User: What surface does this nanobody cover on its target, a bacterial methionine–tRNA ligase?

Target: MGSTDADGALLDFERVDVRVGTVARCEAFPEGRYSTHVLWIDLGAELGRMKSLARLVHYGDPSALVGRQVLCLVGLEPRQIGSHTSQVLTLAVPDANGDAVLVVPDPNAAGGDVPAGGRLF

Starting nanobody: QVQLQESGGGLVQPGGSLRLSCAASGSLQFLILMGWYRQTPGNQRELVATITSGGVKYYADSLKGRFTISRENAENTVYLQMNSLKPEDTAIYYCKYQDRDLFGLPEDYWGQGTQVTVSS

Reply: The modelled site spans several strands and loops, mixing hydrophobic and polar side chains. All structures and outcomes here are computed, not measured. Numbering runs sequentially along each chain, without an antibody scheme. Each trial mutates the incumbent, the best binder so far.

User: The starting design has no reliable pose, so its contacts are unknown. Does Thr50 to Trp, in CDR2, strengthen, weaken or preserve binding?

Reply: Weakens, by this estimate. The pose stays uncertain, so contacts offer no explanation.

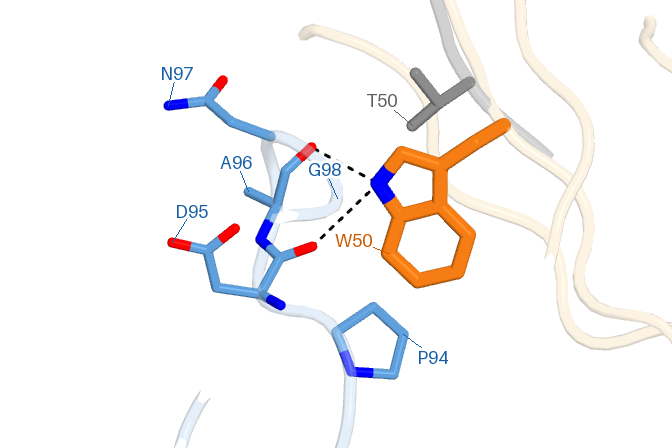
Thr50 to Trp near target Pro94 to Gly98, with the old side chain gray, the new one orange and target residues blue. Here and below, any dashes link polar atoms that lie close in one sampled model; the text follows the consensus of the predictions, so the two can differ.

User: Is Leu33 to Phe, in CDR1 of the same unplaced binder, expected to enhance or reduce affinity?

Reply: Expected to reduce it. Again no dependable pose emerges to show why, and the starting design remains the incumbent.

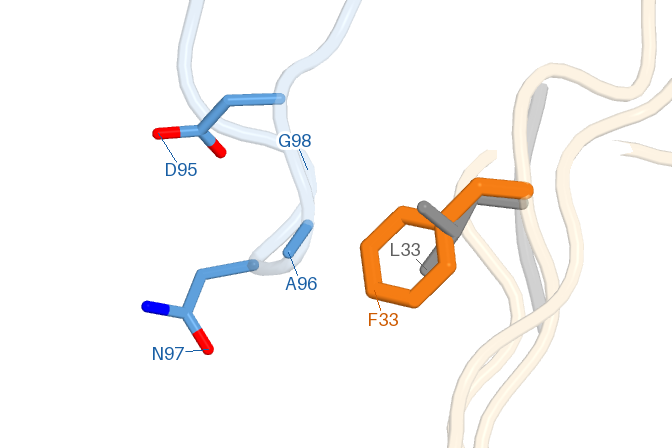
Leu33 to Phe near target Asp95 to Gly98.

User: Gly104, in CDR3, has no known partners either. Would Gly104 to Trp be a step backward?

Reply: No, a predicted step forward, making this the incumbent. A credible pose appears, with Trp104 against target Leu76, Arg79, Ser86, Gln87 and Leu89. Its broad ring probably anchors the loop by covering the leucines and the nonpolar stem of the arginine.

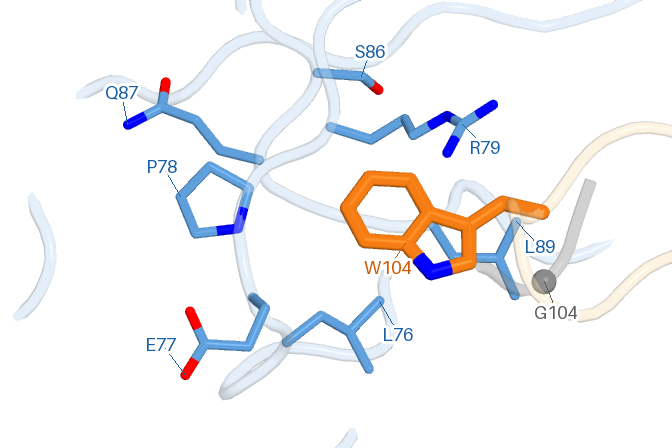
Gly104 to Trp with target Leu76, Arg79, Ser86, Gln87 and Leu89.

User: Glu107 in CDR3 rests against target Tyr34 and hydrogen-bonds to it. What verdict would you give Glu107 to Pro?

Reply: Unfavourable; predicted binding goes down. Proline still touches Tyr34 but cannot keep the hydrogen bond. The pose shifts: binder Phe103 gains target Leu76 and Ser86, while Trp104 loses Leu76 and framework Leu47 leaves target Ala96 and Asn97. Proline's rigidity may redirect the loop.

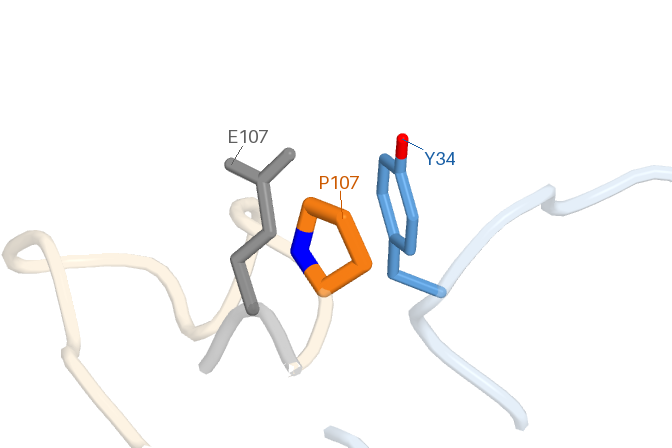
Glu107 to Pro beside target Tyr34.

User: Tyr58 in CDR2 lies against target Ala96. Is Tyr58 to Pro favourable or unfavourable?

Reply: Strongly unfavourable in the prediction, and the pose becomes unreliable. Proline removes the aromatic face and a backbone hydrogen-bond donor, so it may disturb both the contact and the binder's local structure.

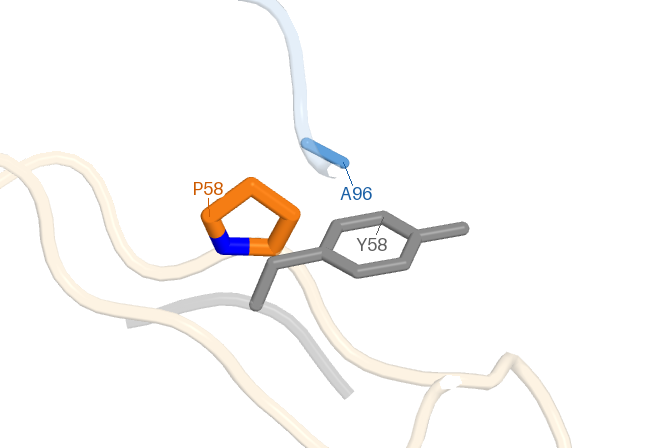
Tyr58 to Pro beside target Ala96.

User: Asp108 in CDR3 forms a salt bridge with target Arg55. What is your estimate for Asp108 to Tyr?

Reply: It weakens binding, by this estimate. Tyrosine touches target Tyr34 and Arg55 and hydrogen-bonds to the arginine, but these neutral contacts apparently cannot replace the pairing of opposite charges.

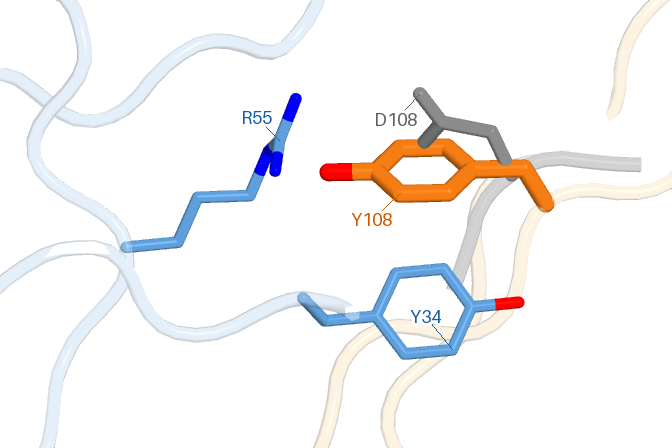
Asp108 to Tyr with target Tyr34 and Arg55.

User: Binder Trp104 covers the target patch around Leu76, Arg79 and Leu89. Should Trp104 to Tyr enhance or reduce affinity?

Reply: It is expected to reduce it sharply, leaving no trustworthy pose. Being aromatic seems insufficient: tyrosine's smaller ring and polar tip probably cover this patch less well.

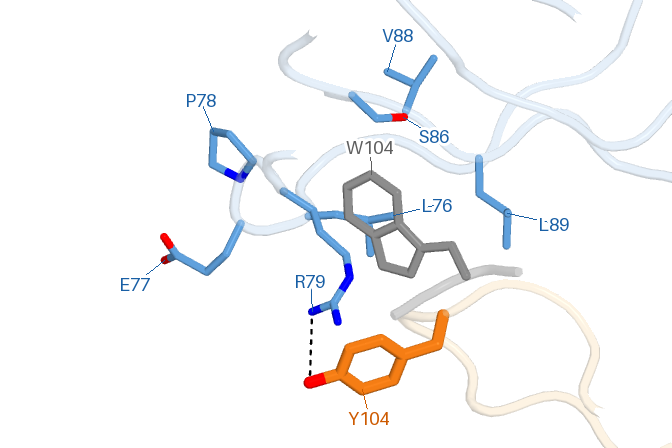
Trp104 to Tyr with target Leu76, Arg79, Ser86 and Leu89.

User: Binder Leu33 touches target Asn97 and Gly98, while Trp104 sits on its patch. Would Leu33 to Gly with Trp104 to Gly be a step backward?

Reply: Yes, predicted binding worsens greatly, with no settled pose. Losing the tryptophan could suffice, since the starting design also lacks both it and a pose. Leu33's share cannot be separated.

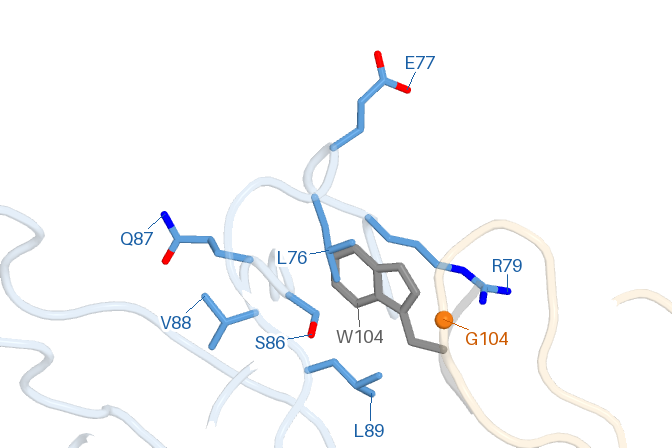
Trp104 to Gly, one of the paired mutations, with target Leu76, Arg79 and Leu89.

User: Binder Phe103 leans on target Arg79, which Trp104 also touches. What verdict would you give Phe103 to Leu with Trp104 to Gly?

Reply: Very unfavourable; computed binding falls steeply and the placement becomes uncertain. The missing tryptophan is again the likely cause, so this trial says little about Leu103.

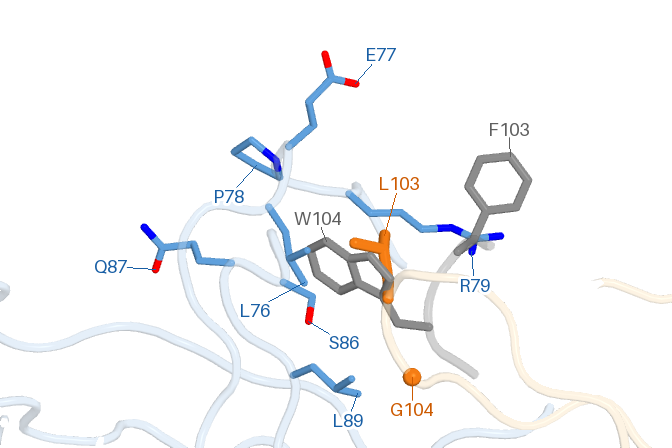
Phe103 to Leu and Trp104 to Gly with target Leu76, Arg79 and Leu89.

User: Gln29 in CDR1 has no consistent target partner, and Phe103 contacts target Arg79. Is Gln29 to Gly with Phe103 to Leu favourable or unfavourable?

Reply: Favourable, as predicted, and both mutations join the incumbent. Neither new residue holds a steady contact. Binder Thr52 gains target Pro94, while binder Leu47 loses target Asn97 and Leu105 loses target Ile81. These changes don't clearly explain the gain, and neither mutation can take the credit alone.

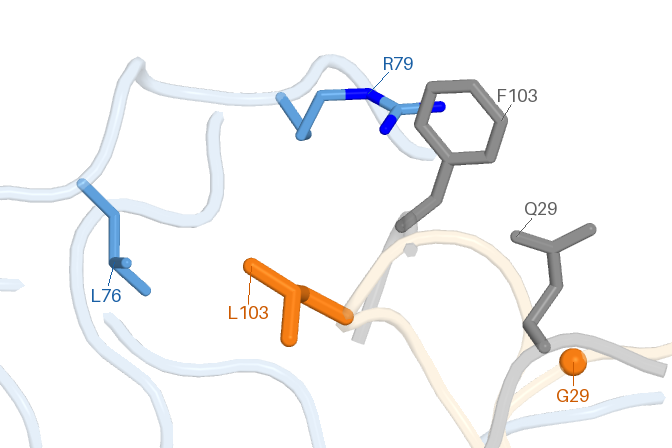
Gln29 to Gly and Phe103 to Leu, with target Leu76 and Arg79.

User: Leu102 in CDR3 only grazes target Arg79. Does Leu102 to Glu strengthen, weaken or preserve binding?

Reply: Strengthens, by this estimate, and it is carried forward. Glu102 makes a backbone hydrogen bond to Arg79. No salt bridge appears, though a negative charge near the arginine may help, as may replacing an underused hydrophobic side chain.

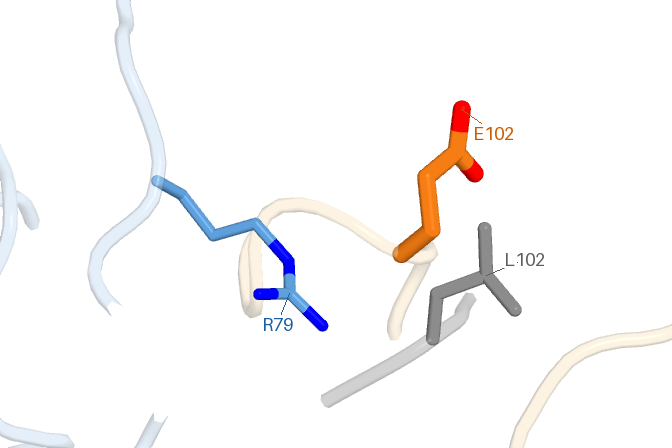
Leu102 to Glu beside target Arg79.

User: In this incumbent, Leu105 in CDR3 nestles against target Ala54 and Ile81. Is Leu105 to Tyr expected to enhance or reduce affinity?

Reply: Expected to reduce it greatly. Tyrosine keeps Ile81 but not Ala54. Binder Leu103, which reaches Ile81 in the incumbent, loses it, and Trp104 loses target Glu77. The longer, flat side chain probably fits poorly and displaces its neighbours.

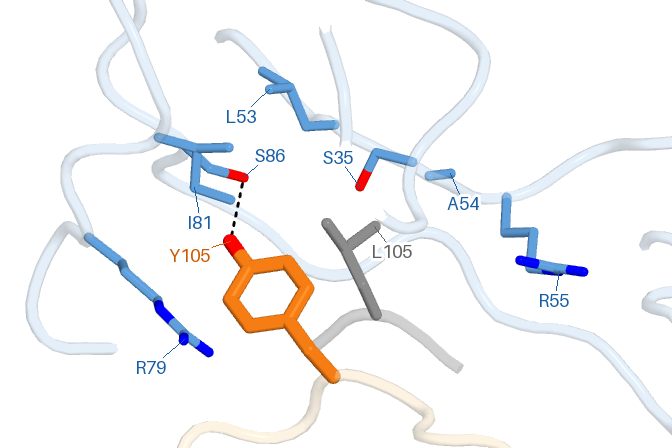
Leu105 to Tyr with target Ala54, Arg55, Arg79 and Ile81.

User: Binder Glu107 now just brushes target Arg33. Would Glu107 to Arg be a step backward?

Reply: Yes, modelled binding worsens. Arg107 finds no lasting partner, Glu102 loses its bond to target Arg79, and Leu103 and Trp104 lose target Ile81 and Leu76 respectively. Charge repulsion is plausible, and since proline also fares worse, the acid may be useful here despite its light contact.

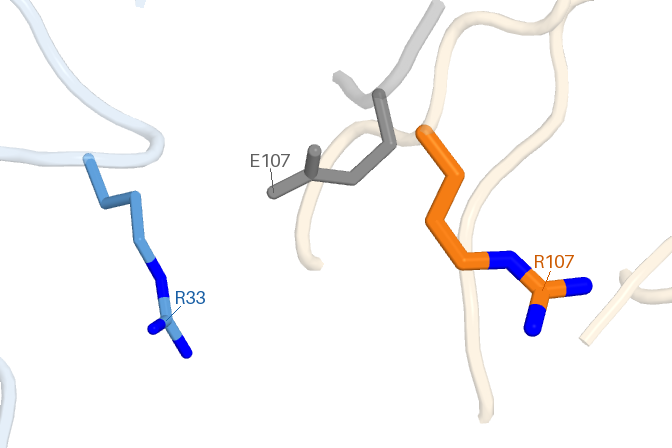
Glu107 to Arg near target Arg33.

User: Arg100 in CDR3 lies along target Leu89. What verdict would you give Arg100 to Tyr?

Reply: Very unfavourable; predicted binding drops and no convincing pose remains. The contact alone doesn't explain so large a loss. Perhaps arginine's flexible stem fits where a rigid ring cannot, or its charge supports the loop.

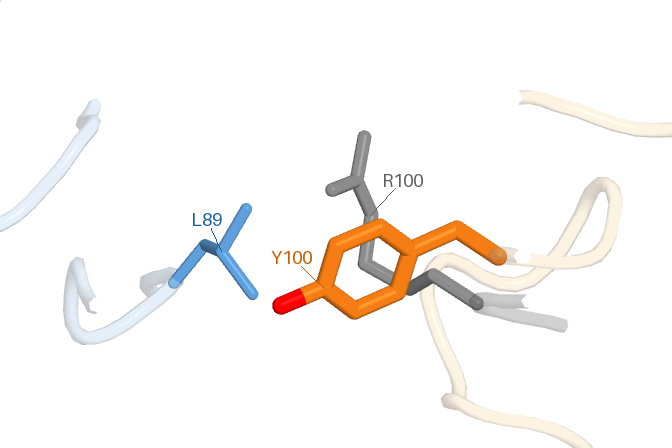
Arg100 to Tyr beside target Leu89.

User: Back at binder Leu105, against target Ala54 and Ile81, is Leu105 to Gly favourable or unfavourable?

Reply: Strongly unfavourable in the model. Glycine holds no stable contact, Leu103 leaves target Arg79 and Ile81, and Trp104 leaves target Leu76. As both tyrosine and glycine cost so much, this spot seems to want a medium-sized hydrophobic side chain that also steadies its neighbours.

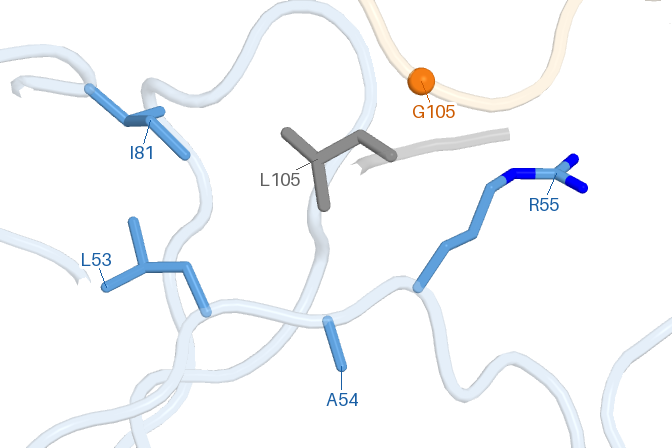
Leu105 to Gly with target Leu53, Ala54, Arg55 and Ile81.

User: Binder Trp104 now touches target Leu76, Glu77, Arg79 and Ser86 through Leu89. What is your estimate for Trp104 to Gly alone?

Reply: It weakens binding greatly, by this estimate. Glycine scarcely reaches Leu89. Binder Gln98 and Pro106 pick up target Tyr34, but the Glu102 bond to Arg79, the Leu105 contact with Ala54 and the Asp108 salt bridge to Arg55 all disappear. This isolates the tryptophan, which apparently positions much of CDR3.

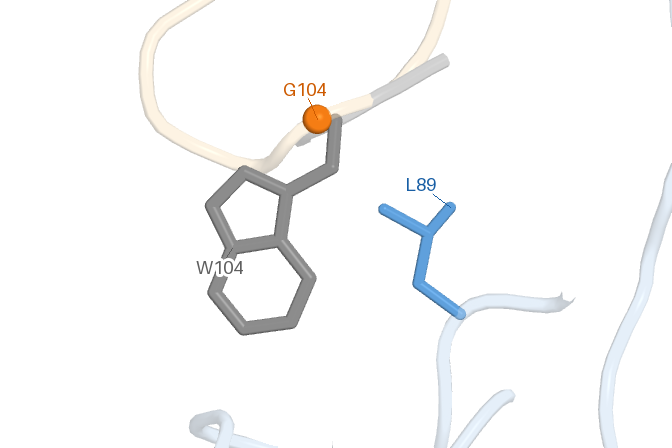
Trp104 to Gly near target Leu89, with the old binder laid onto the new pose.

User: Which design is best overall?

Reply: The one carrying Gln29 to Gly, Leu102 to Glu, Phe103 to Leu and Gly104 to Trp. It is predicted to bind far better than the start, with a well-defined interface.

Final nanobody: QVQLQESGGGLVQPGGSLRLSCAASGSLGFLILMGWYRQTPGNQRELVATITSGGVKYYADSLKGRFTISRENAENTVYLQMNSLKPEDTAIYYCKYQDRDELWLPEDYWGQGTQVTVSS

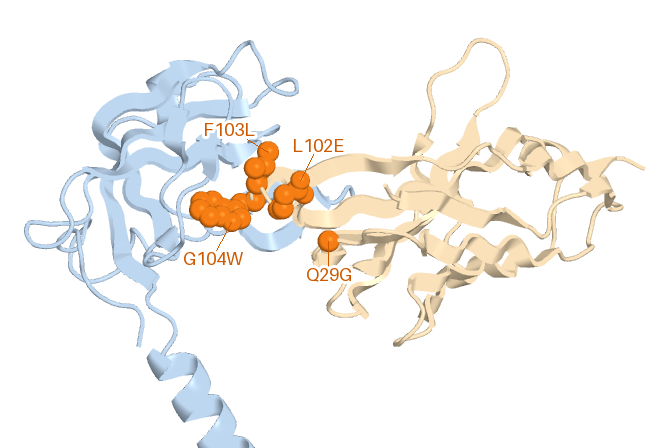
The whole final complex, with the target pale blue, the binder pale orange and side chains that differ from the start as orange spheres.

User: What does this target want from a binder?

Reply: The predictions favour a hydrophobic CDR3 core with acidic flanks. Trp104 spreads over the target patch around Leu76, Arg79 and Leu89, Leu105 fits against target Ala54 and Ile81, and Arg100 lies along target Leu89. Leu103 adds packing on target Arg79 and Ile81, though its own benefit is not isolated. Around them, Asp108 pairs with target Arg55, Glu102 makes a backbone bond to target Arg79, and glutamate is preferred at 107.

A second area holds the target stretch from Pro94 to Gly98. Binder Ile32 and Thr52 meet Pro94, Leu47 and Tyr58 meet Ala96, and Leu33 lies on Asn97 and Gly98. Binder Thr50 hydrogen-bonds to the Ala96 backbone, and Tyr37 and Lys96 to Asn97. Most of these positions are untested.

The predictions argue against shrinking binder Trp104, tyrosine or glycine at 105, tyrosine at 100 or 108, proline at 58 or 107, and arginine at 107. Bulky aromatics at 33 and 50 are also disfavoured, though only tried before a reliable pose exists.